Fitting a helical minibinder to a small subunit of replication protein A

A greasy patch bordered by charges asks two things of a binder: cover the nonpolar side chains, and find partners for the polar groups that lose water along the way. This site on the replication protein A 14 kDa subunit from Pomacea canaliculata poses that problem, with leucine, methionines and tyrosines set among arginines, lysines and acidic residues.

The target sequence is: MNSNSSRHRINAALMPKYHGRQVCLLGKAKDVDPNGTYFTLTSSDGRDVRITLNEPLSEYVAGLTEVHGVVQGNSIICDNYVLFSEEASNKFDMVLYNQAVEMMEKAADYYIQGVEQE

The starting binder, 93 residues long, is: SEWEEKLKKIISALPKILDALLSSEKISESEFEKIKNKADELLKKLKDEAKKDDKAKILYDLVEIIKRMIEKTGGYDREAFRTQFEAVFEGFI

In silico complex, binder last:
């Protein structure tokens, strides 16, 4: 189904609820595997998540990174990612983003339960 | 419900809010203060209802997020504001 809604944006705490589903995890990238087959993404809630790549990285990965992929256990199998500039990374308010992620999840849960009531 | 309709109206206005904020050269300190004061007034009115009603809580959080985003980035760094706004509200836009 091609809807205008984006992949669901989550933080690390939400990963169990989204096991096996396509998600968007935004965070700060670090600890890149020397062979480029995985890296760590510090989620907006401060928890570290393993990002597994299907093909080795061909570029430097650090800072604000948006990962699109499938939740599998405690890691995400990355379909693609978006790197942000150093300037955007430094100016991005991750605390505010995390509040928005949690607000959106609460809204989505409510709408799933109550969408058809009114 | 009343809160759901208000939430939907605010969400539908988000693209217009984004366009308005990005189109001004700069937002003056006095304009920021007026926006902050209006947001604070709304937050005060919603505070007790947000403890009792989930939709009021969502509206409270939405207004607080918009207020803080404007405080941090509005008018001075349009690219930073756009990046933050779109990440936060992509699902609504």
């Amino acid at each position: 189904m091609n809807s205008n809604s984006s992949r669901h944006r989550i933080n690390a705490a939400l990963m169990p609820k989204y096991h096996g589903r396509q998600v968007c995890l935004l965070g700060k990238a670090k600890d890149v595997d020397p062979n480029g087959t995985y890296f760590t993404l510090t989620s907006s809630d401060g928890r570290d998540v393993r990002i597994t790549l299907n093909e080795p990285l061909s570029e430097y990965v650090a800072g604000l990174t948006e990962v699109h992929g499938v939740v599998q256990g405690n890691s995400i199998i990355c379909d693609n990612y978006v790197l942000f500039s150093e300037e955007a990374s430094n100016k991005f308010d991750m605390v505010l983003y995390n509040q928005a992620v949690e607000m959106m999840e609460k809204a989505a849960d409510y709408y799933i339960q109550g969408v058809e009531q009114e | 419900s009343e809160w759901e309709e208000k939430l939907k109206k605010i969400i539908s206005a988000l693209p217009k809010i984004l366009d308005a904020l990005l189109s001004s050269e700069k937002i003056s300190e006095s304009e920021f203060e007026k926006i902050k004061n209006k947001a604070d007034e709304l937050l005060k009115k919603l505070k007790d209802e947000a403890k009792k009603d989930d939709k009021a809580k969502i509206l409270y959080d939405l207004v607080e997020i918009i207020k803080r985003m404007i405080e941090k980035t509005g008018g001075y760094d349009r690219e930073a504001f756009r990046t933050q706004f779109e990440a936060v509200f992509e699902g609504f836009i």

Every structure and outcome here reflects how a prediction model sees the interface, and none comes from an experiment. The binder initially meets the target mainly through its third and fourth helices. Each round makes one or two swaps in the template, the best design so far.

Round 1, K55M+Q84I, is strongly disfavored by the calculation. In the template, Lys55 rests against the target's Tyr110, while Gln84 lies against the target's Phe92, Asp93 and Leu96 and hydrogen bonds to the Asp93 backbone. Isoleucine's side chain cannot make that bond, but the variant has no reliable placement, and the two swaps cannot be judged separately.

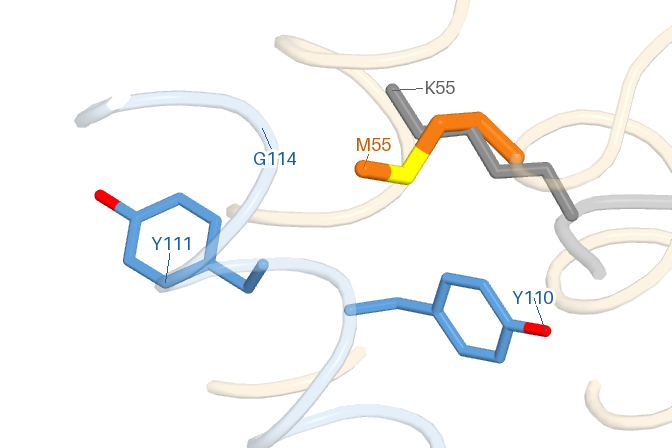
K55M, with the old side chain in gray, the new one in orange, and the target's Tyr110, Tyr111 and Gly114 in blue. Only one of the repeated predictions is pictured each time, with dashes for its possible hydrogen bonds; only those that persist from model to model count as bonds in the text.

Round 2 tries E49L, and the predicted effect is strongly negative. Neither side chain keeps hold of the target from this loop position. Elsewhere, the binder's Asp61 loses touch with the target's Met103, which hardly explains so large a drop.

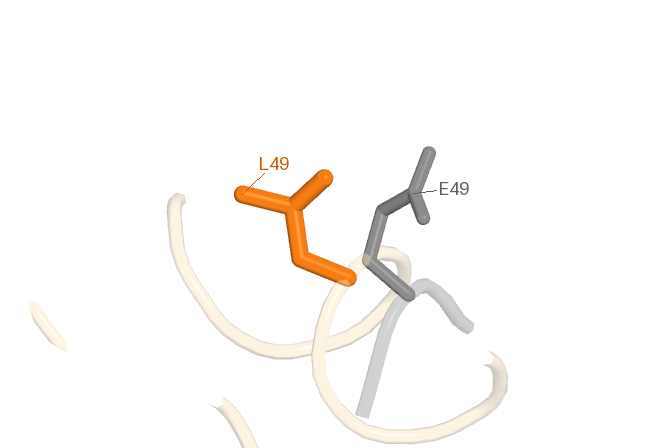
E49L, with the old binder laid onto the new pose and no target residue close enough to draw.

In round 3, F92W is predicted to stabilize the complex. On the binder's fourth helix, Phe92 touches only the target's Met104, whereas tryptophan reaches Met103 and Ile112 as well. The binder's Phe89 also settles against Met104. The larger ring probably covers more of this nonpolar surface, where flexible methionines can mold around it. Trp92 joins the template.

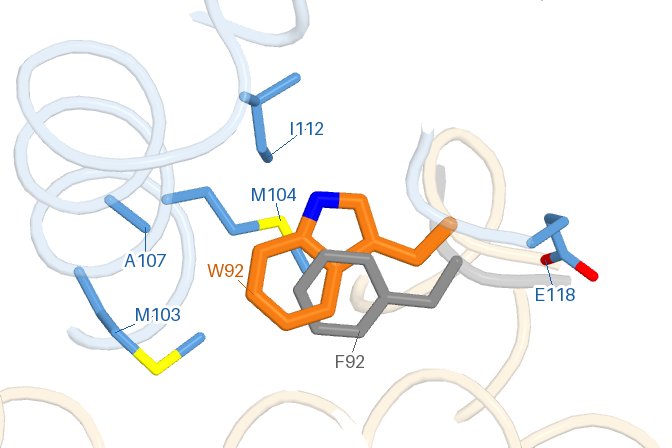
F92W among the target's Met103, Met104, Ala107 and Ile112.

Round 4, K8F+T83L, gives a design much less likely to bind, by the model. The binder's Lys8, on the first helix, has no lasting target contact, while its Thr83, on the fourth, sits against the target's Phe84 and Phe92. Leucine might seem suited to those rings, but the model cannot place this variant with confidence.

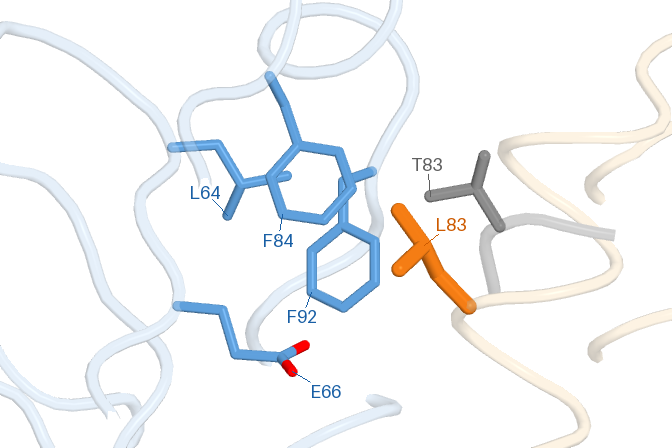
T83L beside the target's Leu64, Glu66, Phe84 and Phe92.

Round 5 tests K8F alone, and the calculation disfavors it. Position 8 still has no regular partner, yet the binder's Val88 and Phe89 lose contact with the target's Tyr97 and Met104, respectively. The setback is milder than in round 4, suggesting that T83L adds harm of its own.

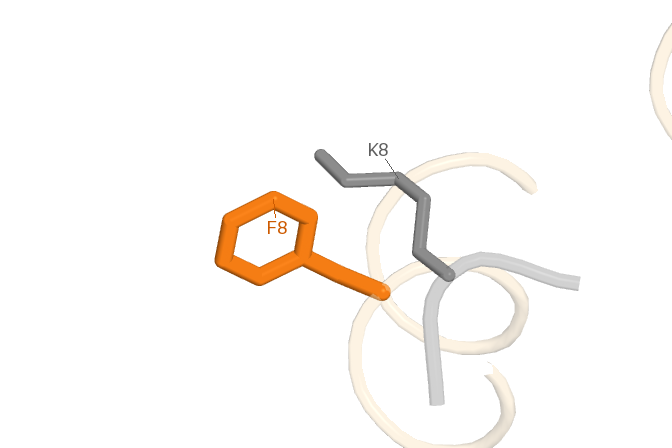
K8F, with no target residue near enough to show.

Q84L, in round 6, is predicted to destabilize the complex severely. Leucine is close to glutamine in size but lacks the amide that bonds to the backbone of the target's Asp93, and no dependable arrangement emerges. A partly buried backbone group needs a polar partner, which may be what this fourth-helix position supplies.

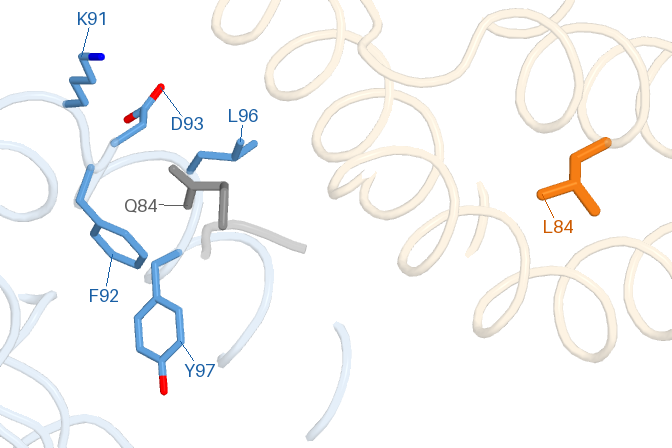
Q84L laid onto the earlier pose, near the target's Phe92, Asp93 and Leu96.

Round 7 combines K8F+K55L, and the predicted effect is positive. Lys55, on the third helix, has no steady partner in the current template, but leucine lies against the target's Tyr110, a good match of hydrocarbon and ring. The binder shifts, bringing its second-helix Lys38 and Glu41 onto the target's Tyr111, while its Asp54 gives up a hydrogen bond to Tyr110. Since K8F alone is disfavored on the same template, the gain appears to come from Leu55. Both swaps are carried forward.

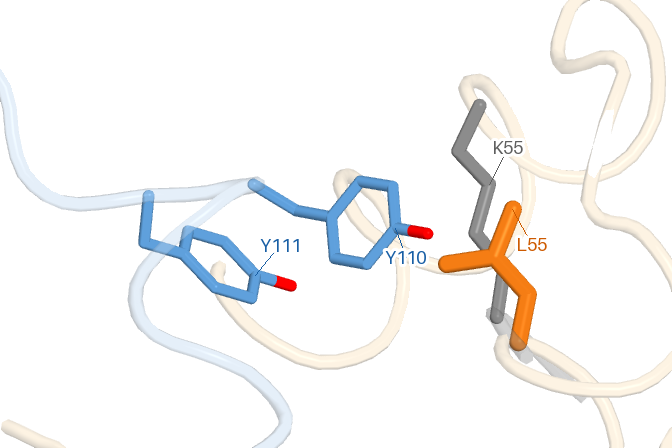
K55L next to the target's Tyr110 and Tyr111.

With L59Y in round 8, the design is far less likely to bind, by the model. The binder's Leu59 sits on the third helix without a persistent target contact, and the variant's placement is uncertain. A bulky tyrosine may disturb the binder's own packing, though the contacts do not show this.

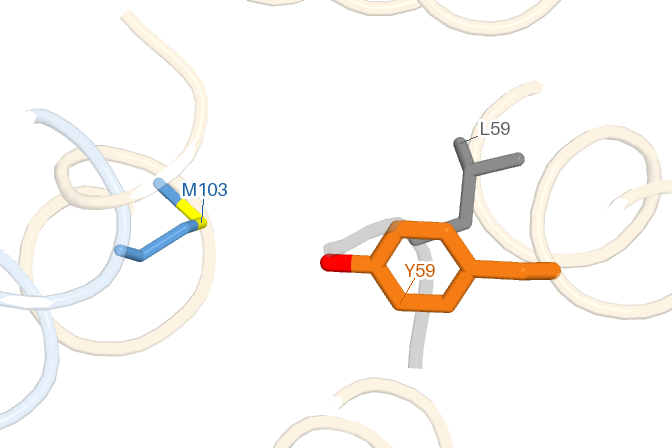
L59Y laid onto the earlier pose, with the target's Met103.

Round 9 introduces D54P, which the calculation heavily disfavors. The binder's Asp54 only grazes the target's Tyr110, and proline makes fuller contact. However, the binder moves, and its Lys38 and Glu41 leave the target's Tyr111. Proline's rigid backbone may reshape this part of the third helix at the expense of those contacts.

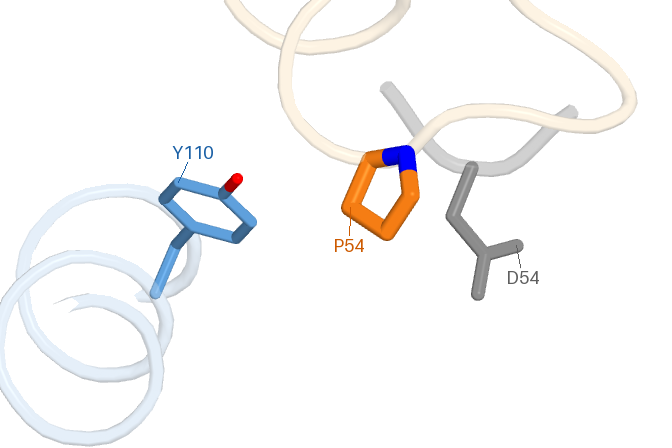
D54P beside the target's Tyr110.

For E49A+A87L in round 10, the predicted effect is large and negative. The binder's Glu49 just brushes the target's Tyr110, while its Ala87, on the fourth helix, nestles against the target's Phe92 and Tyr97. Leucine could be too big for that space, but with two swaps and no trustworthy structure, this remains a guess.

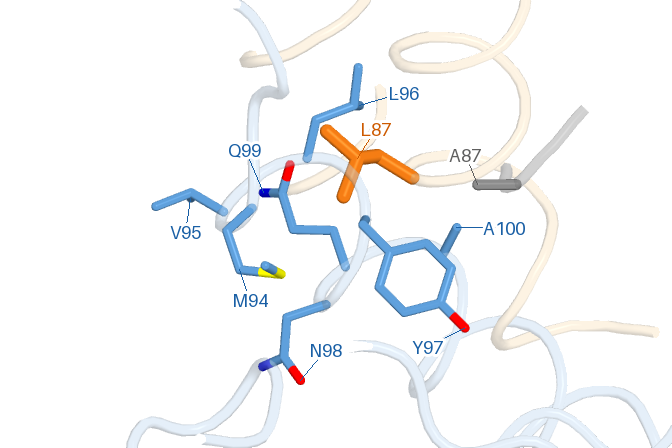
A87L laid onto the earlier pose, near the target's Leu96, Tyr97 and Ala100.

Round 11, D61N+Q84R, is predicted to destabilize the complex greatly. The template's Asp61, on the third helix, touches the target's Met103 and forms a salt bridge with its Lys106. Asparagine removes that charge, while arginine puts a long, charged group where Gln84 bonds to the target backbone. Either could explain why the model settles on no clear arrangement.

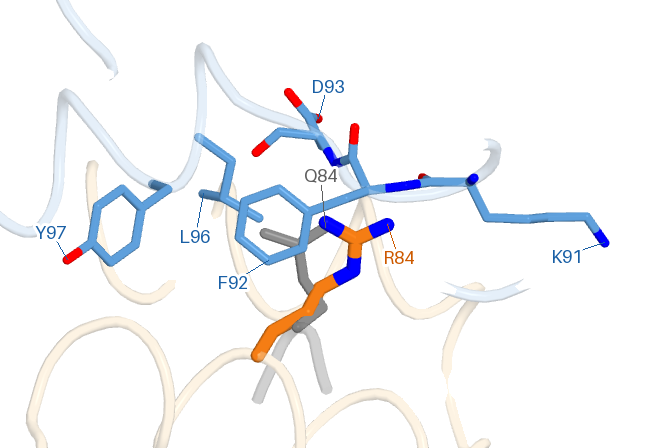
Q84R laid onto the earlier pose, among the target's Lys91, Phe92, Asp93 and Leu96.

Round 12 makes K72E+E90S, and the calculation strongly disfavors the pair. In the template, Lys72 on the third helix pairs with the target's Asp93, and Glu90 on the fourth pairs with the target's Arg7 and Arg9. One swap would set acid against acid, and the other would take away the arginines' partner. The variant cannot be placed reliably, so their shares are unknown.

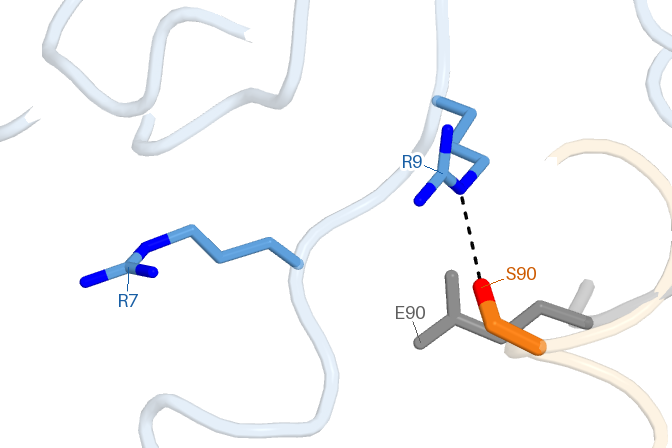
E90S with the target's Arg7 and Arg9.

In round 13, D54E+D61A has a sharply negative predicted effect. The binder's Glu54 reaches the target's Tyr110, and its Ala61 still touches the target's Met103 but cannot form the salt bridge to Lys106. The binder's Lys38 also lets go of the target's Tyr111, as in round 9, which may be the more important loss.

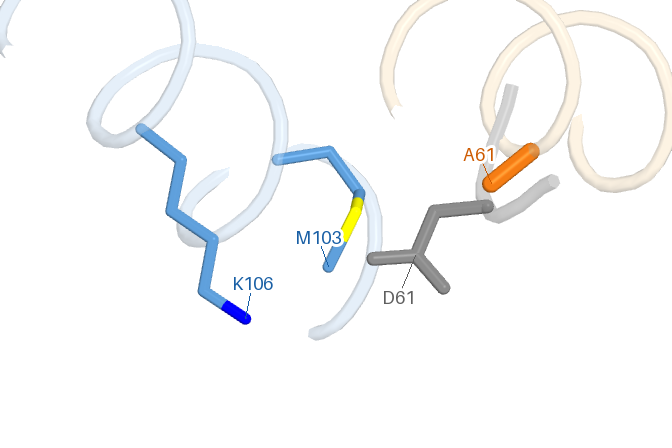
D61A near the target's Met103 and Lys106.

Round 14, Q84Y+E90D, leaves the design much less likely to bind, by the model. Tyrosine replaces the binder's backbone-bonding amide with a large ring, and aspartate shortens its reach toward the target's arginines. Both could upset the polar contacts of the fourth helix, though there is no convincing structure to check.

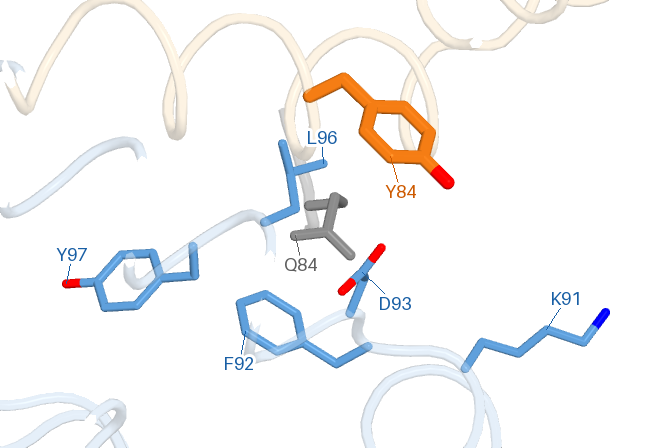
Q84Y laid onto the earlier pose, beside the target's Phe92, Asp93, Leu96 and Tyr97.

E86A, in round 15, is favored by the calculation. On the fourth helix, Glu86 only skims the target's Arg9, and alanine has no regular contact. The neighboring Ala87 gains a backbone hydrogen bond to Arg9, the binder's Leu42 meets the target's Tyr110, and the binder's Asp77 pairs with the target's Lys91. In exchange, the binder's Tyr76 leaves Lys91 and its Asp61 loses the salt bridge. Trimming the side chain may let the helix seat better. Ala86 enters the template.

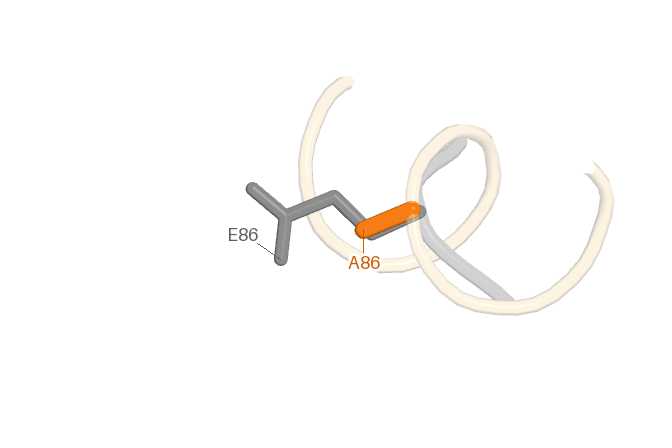
E86A, with no target residue within drawing range.

Round 16 tries K38L, which is predicted to destabilize the complex substantially. The binder's Lys38 lies along the target's Tyr111, makes a backbone hydrogen bond to it, and pairs with the target's Glu116. Leucine keeps none of this, and as the binder shifts, its Glu41 and Leu42 also leave the tyrosines. Lysine's length and charge seem to anchor the second helix.

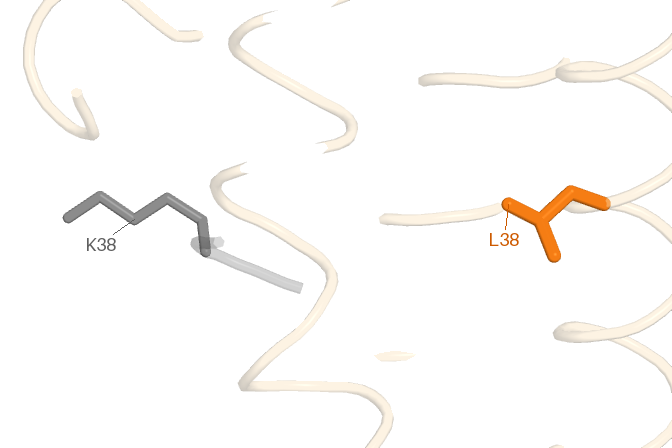
K38L, with the old binder laid onto the new pose and no target residue near enough to draw.

In round 17, E90D alone has a negative predicted effect. Glutamate spans the target's Arg7 and Arg9, but aspartate, one carbon shorter, holds only Arg9. The binder's Leu42 also slips off the target's Tyr110. With the charge unchanged, reach is the likely difference.

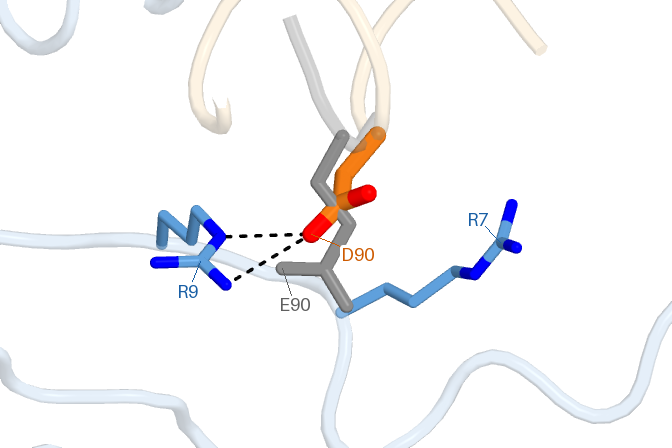
E90D alongside the target's Arg7 and Arg9.

Round 18, E90W, is strongly disfavored by the calculation. Tryptophan offers the target's two arginines bulk without a negative charge, and the model finds no secure placement. Beside the milder result for aspartate, this suggests that even one salt bridge here is valuable.

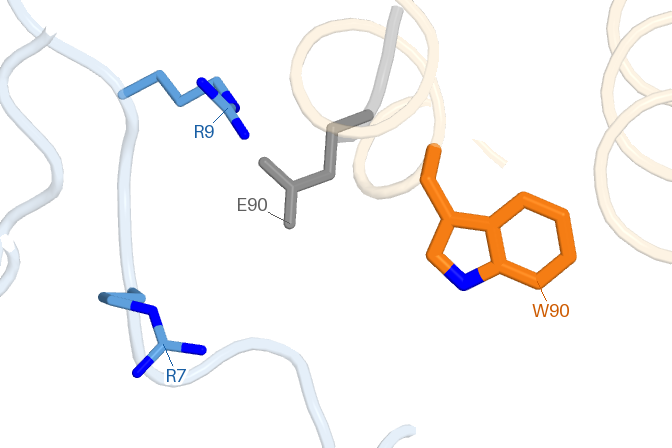
E90W near the target's Arg7 and Arg9.

The best design is the template from round 15, carrying K8F+K55L+E86A+F92W. The calculation favors it far above the start and is confident about its interface.

Its sequence is: SEWEEKLFKIISALPKILDALLSSEKISESEFEKIKNKADELLKKLKDEAKKDDLAKILYDLVEIIKRMIEKTGGYDREAFRTQFAAVFEGWI

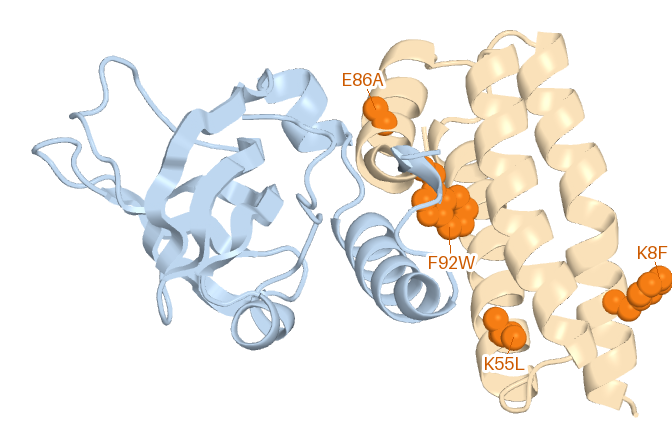
The whole final complex, with the target in pale blue, the binder in pale orange, and side chains that differ from the start as orange spheres.

Against this target, the predictions favor a nonpolar center, with the binder's Ile58, Leu62, Ile65 and Met69 along the target helix that bears Leu96 and Met103. They prefer a large aromatic at binder position 92, against the target's Met104 and Tyr111, and leucine at 55, against its Tyr110. Alanine is favored over glutamate at binder position 86, while Phe8 appears to be a passenger.

Around that center, the predictions favor precise polar partners on the binder: glutamine at 84 for the target's Asp93 backbone, glutamate at 90 for its Arg7 and Arg9, and lysine at 38 for its Tyr111 and Glu116. Keeping the binder's Lys72 positive and Ala87 small also looks prudent, though both change only in paired swaps. The predictions advise against proline at 54, tyrosine at 59, leucine at 49 or 83, a shorter acid at 90, and trading any of the three polar anchors for a greasy side chain.